# Substitutions in a minibinder against a cyclin-like domain

A lysine stood out on the largely hydrophobic site of the target, a cyclin-like domain-containing protein from Bilateria, forming a salt bridge with the 70-residue starting minibinder. All structures and effects on binding described here were computed, not measured.

Target: MAGAQEKWYFTKDQLQNSPSRKCGLDADKELAYRQQAANLIQDMGQRLQVSQLCINTAIVYMHRFYAFHSFTQFHRNAIAAAALFLAAKVEEQPRKLEYVIKVAHVCLHRGEGVNALTSEQYQEQI

Starting binder: SSYDEVIYNAVVLALVVGDQVGGMSDLDELREFAEEILREVYPDKSDDAIKRMANRLMLRAVREYYDSLQ

The two are predicted to dock like this:
Amino acid sequence: MAGAQEKWYFTKDQLQNSPSRKCGLDADKELAYRQQAANLIQDMGQRLQVSQLCINTAIVYMHRFYAFHSFTQFHRNAIAAAALFLAAKVEEQPRKLEYVIKVAHVCLHRGEGVNALTSEQYQEQI
Amino acid sequence: SSYDEVIYNAVVLALVVGDQVGGMSDLDELREFAEEILREVYPDKSDDAIKRMANRLMLRAVREYYDSLQ
């Protein structure tokens, strides 16, 4: 699998022409968001005990998604969860959506002693 | 509900990655994918309601995808 351990490489020109850039997101913020989404997918995948192949597939799906869509319209946390959910199904390691969302919440709110967010607040962060 | 955004995003994502490898038959697969997720999340909804919800999600996702290509 060509994309399993590889990072996607983007030139400055590619980032300047991305949908996110067209919506006003600067290139360094877009790069940060891509890294944050990839890191979340990795963390979630490990907690869900899916293979590294599955995790890498989800990361590739996330990068492909944002080649056509803006981070300003599709929040990185929601796409990270969706990408891992989809990749798990494609790689025949399915996880229930309920658990994917719960694990995403855990990853995003590590260090909080009590779940302080409602389901609606959690969805806003995804 | 709290799952609705993730479900929609998964459907749009499936279309984005499937279009790069498939043709128009992917829309039937996309609808079936949406139905599978919706049955998992809403086990008490009738089959007829699930099919209508899945069709609406698929059509919304298709519109979003083609708008993104412009």

The binder's first helix lay across target F65, A82, L86 and L97. Its second helix paired E36 with the lysine, target K89, and its third reached target H69. Each design was made from the running best, initially the starting binder.

## V6I+E40D

V6I+E40D was predicted to destabilize the complex. Binder I6 kept target L97 but exchanged A82 and I101 for A78 and I126. The shorter binder D40 lost the glutamate's packing against target K96 and its hydrogen bond to the L97 backbone. Either substitution could have been responsible.

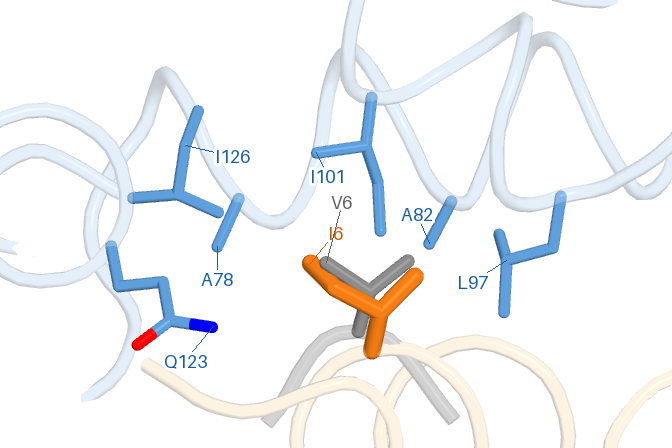
V6I near target A78, A82, L97, I101 and I126, with the old side chain gray, the new one orange and target residues blue. Throughout, dashed lines are the polar contacts of just the one model drawn; a bond that most other predictions lack is treated as absent in the text.

## V6I+L13S

Predicted binding was greatly reduced by V6I+L13S. Binder L13 had nestled among target Y61, F65, A82, A83 and L86, a hydrophobic patch that serine could hardly fill. The variant could not be placed reliably, so this explanation remained tentative.

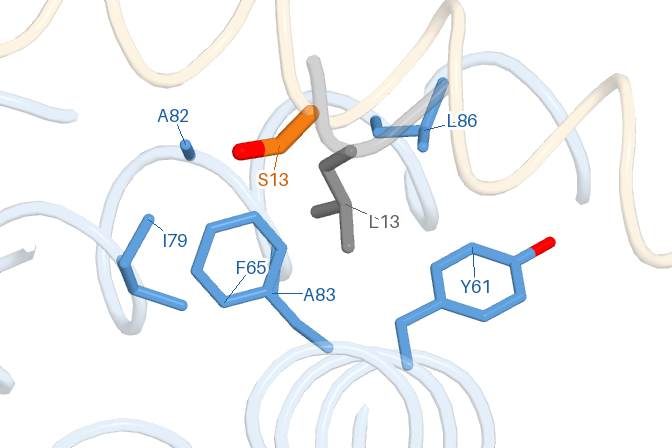
L13S overlaid on the earlier pose, with target Y61, F65, A82 and L86.

## V6D+S25G

V6D+S25G was predicted to destabilize the complex severely, and no dependable arrangement emerged. Binder V6 had touched target A82, L97 and I101, nonpolar surroundings probably unsuited to aspartate. Binder S25, in a loop, had made no lasting contact.

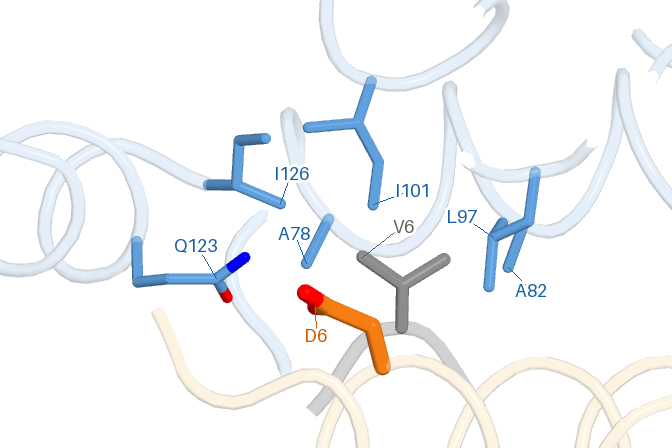
V6D overlaid on the earlier pose, with target A82, L97 and I101.

## A10L+V16L

With A10L+V16L, predicted binding was greatly improved, and this design became the running best. Binder L10 packed against target A82 and F85, which alanine had only grazed. Binder L16 retained target F65 and F68 and added a backbone hydrogen bond with R64. Fuller hydrophobic packing probably helped, although neither substitution was tested alone.

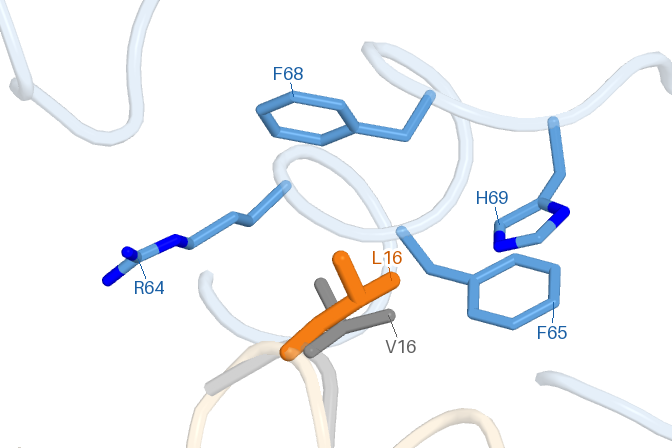
V16L with target R64, F65, F68 and H69.

## S2N+L13S

S2N+L13S was predicted to stabilize the complex and was carried forward. Binder position 2 made no steady contact before or after, and S13 only brushed target A78, I79 and A82. The binder shifted, however, bringing its I7 onto target L97 and I101 and its L10 onto target A81. L13S had fared badly alongside V6I; here the newly installed leucines may have supported an alternative seating.

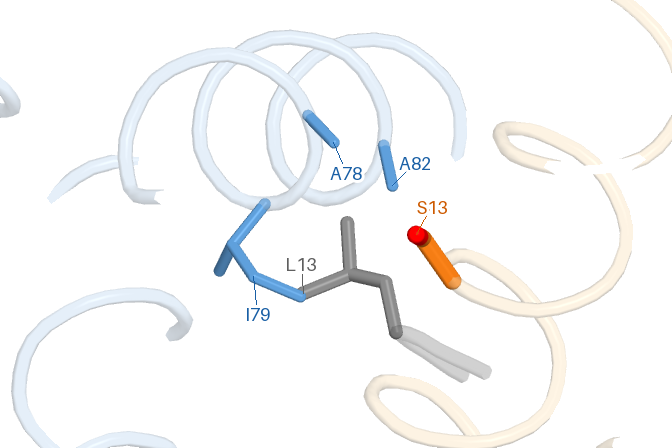
L13S with target A78, I79 and A82, the old binder overlaid on the new pose.

## Y3L+L16G

Y3L+L16G sharply reduced predicted binding and left the binder's placement uncertain. Binder Y3 had only skimmed target E98 and I101, whereas binder L16 had rested on target F74. Glycine removed that side chain and may also have loosened the first helix.

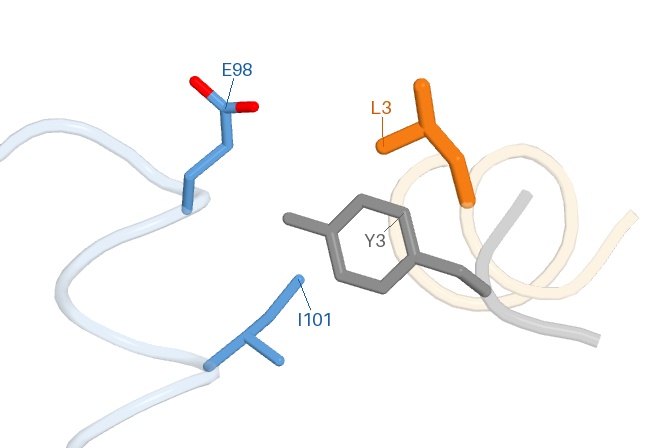
Y3L overlaid on the earlier pose, with target E98 and I101.

## Y3A+V41F

Y3A+V41F was predicted to destabilize the complex strongly, with no reliable bound structure. Binder V41 had sat against target L97 and E98, where a rigid aromatic ring may not have fitted. Truncating binder Y3 could also have mattered despite its light contacts.

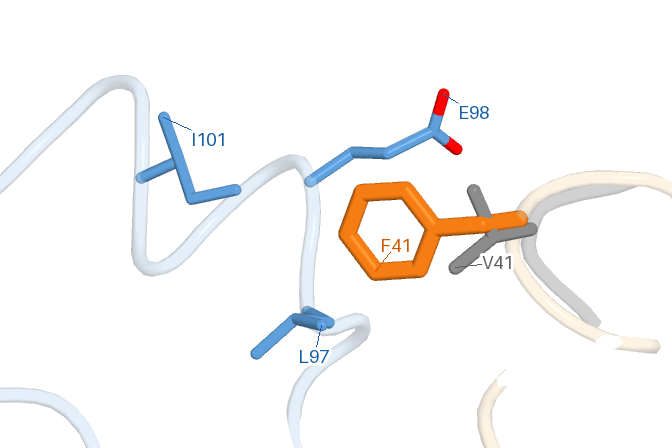
V41F overlaid on the earlier pose, with target L97, E98 and I101.

## E36M+E40Q

For E36M+E40Q, predicted binding was much reduced, and the binder could not be positioned with confidence. Binder E36 had paired with target K89, and binder E40 had lain against target K96. Neutralizing both plausibly removed attraction to these lysines.

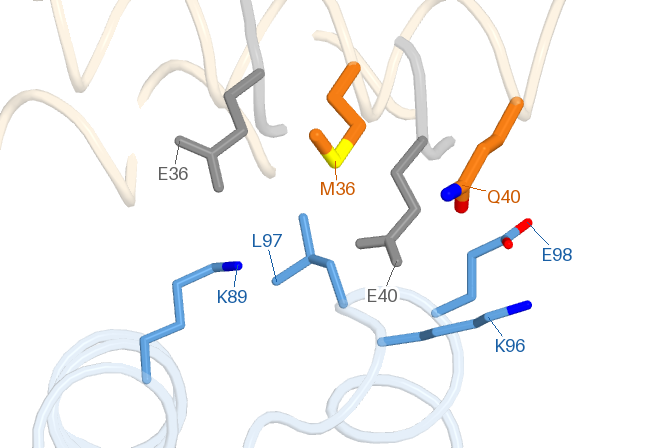
E36M+E40Q overlaid on the earlier pose, with target K89 and K96.

## A14I+G22L

A14I+G22L improved predicted binding and became the running best. Binder I14 settled against target A82 and F85, which alanine had scarcely reached. Binder L22 engaged target Y61, L86 and V90, where glycine had offered nothing. Both added hydrophobic contact along the first helix, and their contributions were not separated.

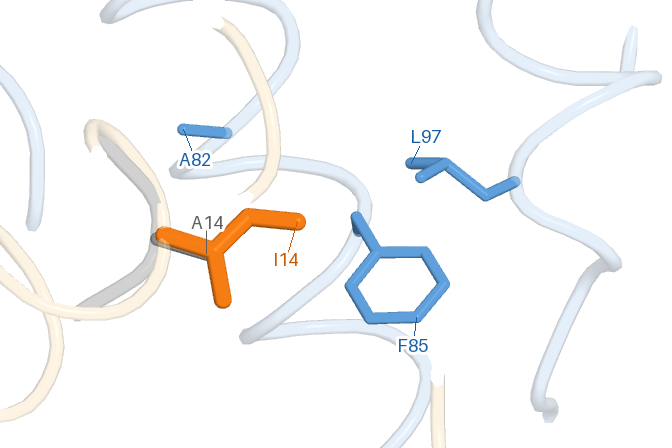
A14I with target A82, F85 and L97.

## V41A+S68W

V41A+S68W was predicted to destabilize the complex. Binder A41 lost valine's contacts with target L97 and E98. In the binder's third helix, W68 leaned on target H69 and Q73, giving up serine's hydrogen bond to H69 and its contact with F74. The added bulk apparently did not repay these losses.

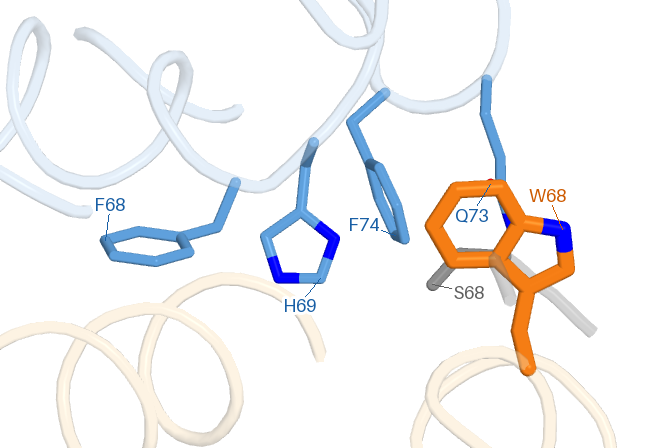
S68W with target F68, H69, Q73 and F74.

## I14K+L16V

Predicted binding was greatly reduced with I14K+L16V. Binder K14 left target A82 and F85 for L86, while binder V16 kept target F65 but lost F74. The binder shifted, regaining some starting contacts as its I7 left target L97 and I101. The cost of burying a charge may have driven this movement.

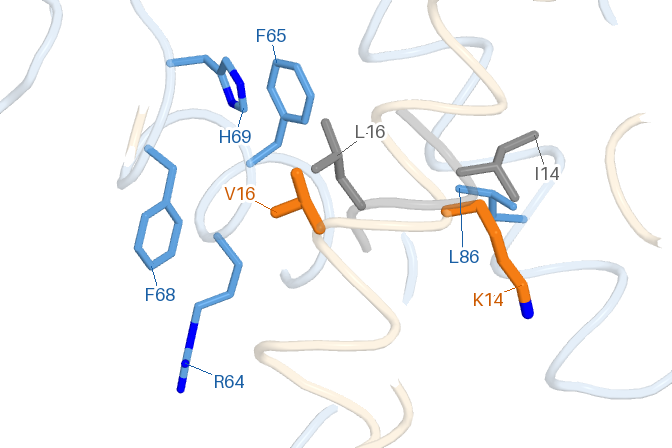
I14K+L16V with target F65, F68 and L86, the old binder overlaid on the new pose.

## E36S+V41E

E36S+V41E left predicted binding essentially unchanged and was not kept. Binder S36 lost the salt bridge to target K89. Binder E41 still packed against target L97 and E98 and added hydrogen bonds to their backbone, although it approached the like charge of E98. Gains and losses may have cancelled.

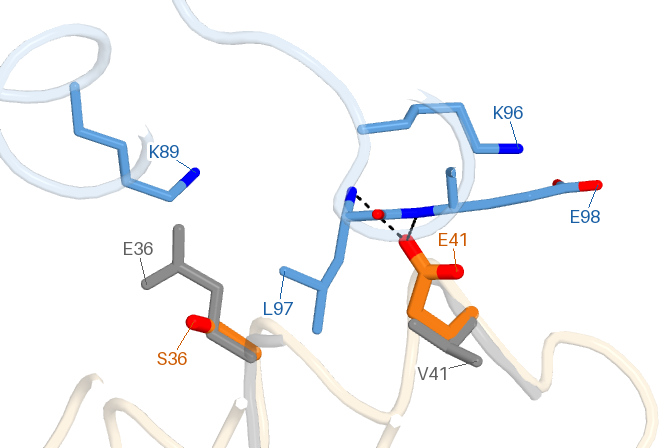
E36S+V41E with target K89, K96, L97 and E98.

## V21Y+F33Y

V21Y+F33Y reduced predicted binding. Binder Y21 kept target Y61 and R64 and added a hydrogen bond to the Y61 backbone, but neighboring binder L22 lost target Y61 and V90, perhaps through crowding. Binder Y33 retained target L86 but no longer touched K89.

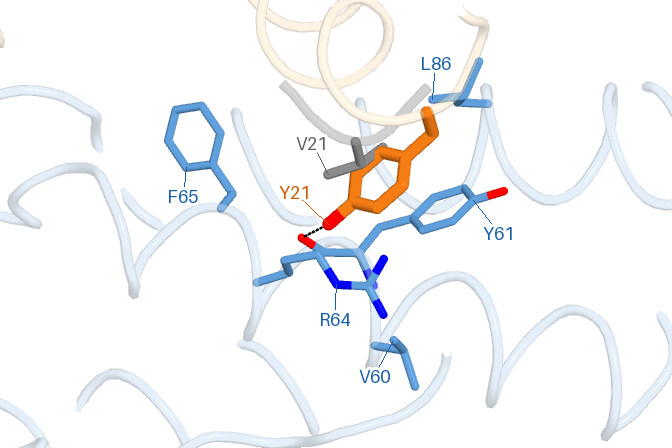
V21Y with target Y61, R64, F65 and L86.

## L16I+V41L

After L16I+V41L, predicted binding was about the same, and the running best stood. Binder I16 still met target F65 and F74, and binder L41 still met target L97 and E98, suggesting that both positions tolerated similar aliphatic shapes.

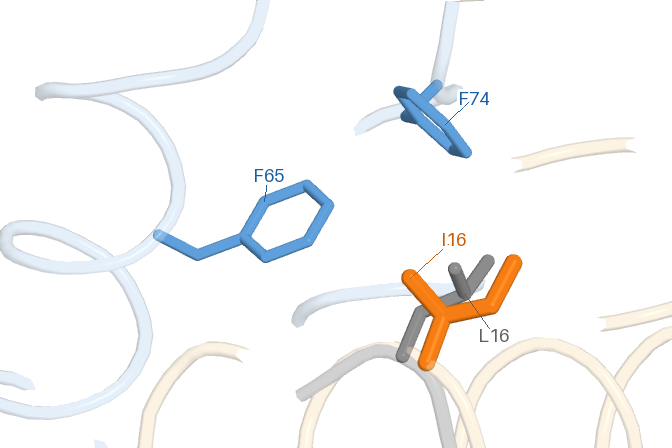
L16I with target F65 and F74.

## Y3F+E64K

Y3F+E64K had little effect on predicted binding and was not retained. Binder F3 packed against target E98, and binder K64 against target F74, where their predecessors had made glancing contact. These closer contacts brought no evident benefit.

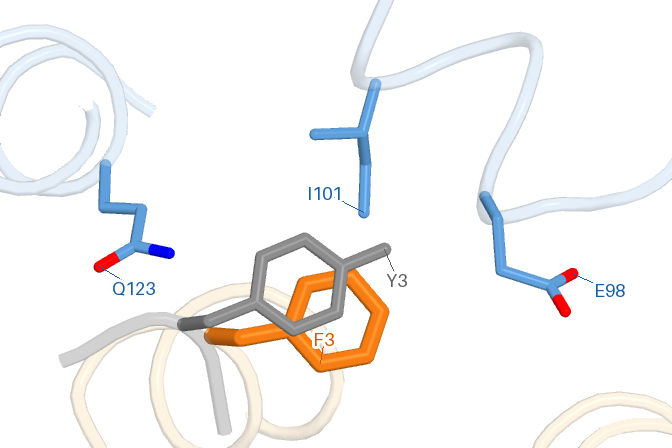
Y3F with target E98, I101 and Q123.

## L16F+G18E

L16F+G18E was predicted to destabilize the complex. Binder F16 kept target F65 and F74, and binder E18, like glycine, only grazed target L86, so the local contacts did not explain the result. Elsewhere, binder Y65 lost target H69 and binder L22 lost target V90, though the latter loss also occurred in neutral designs.

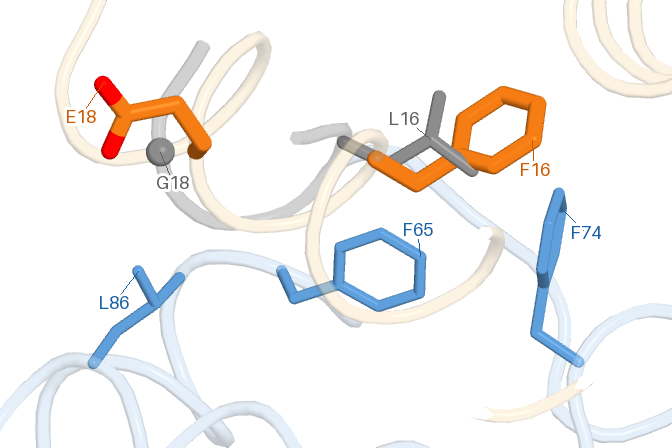
L16F+G18E with target F65, F74 and L86.

## S2N+A10L+L13S+A14I+V16L+G22L

The best design overall carried these substitutions. Its interface was modelled with confidence, and predicted binding was greatly improved over the start.

Final binder: SNYDEVIYNLVVSILLVGDQVLGMSDLDELREFAEEILREVYPDKSDDAIKRMANRLMLRAVREYYDSLQ

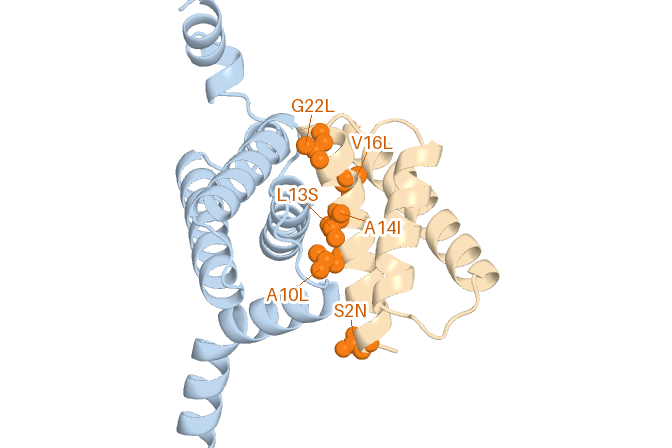
The final complex, with the target pale blue, the binder pale orange and side chains that differ from the start as orange spheres.

The predictions favored a first helix rich in large aliphatic side chains. Binder V6, I7, L10 and I14 together covered target A81, A82, F85, L97 and I101. Leucine or isoleucine at binder position 16 suited target F65 and F74, and binder L22 extended the interface over target Y61, L86 and V90. Serine at binder position 13 was accommodated in a shifted pose with L10 and L16 present.

In the second helix, the favored design had a medium-sized side chain at binder position 41 against target L97 and E98, and glutamates near target K89 and K96, although the K89 salt bridge was dispensable alongside V41E. Binder Q20 and S68 supplied hydrogen bonds to target H69.

Because substitutions came in pairs, the liabilities were inferred. The predictions disfavored designs with charge at binder position 6 or 14, glycine at 16, alanine or phenylalanine at 41, tyrosines at both 21 and 33, or neutral residues at both 36 and 40.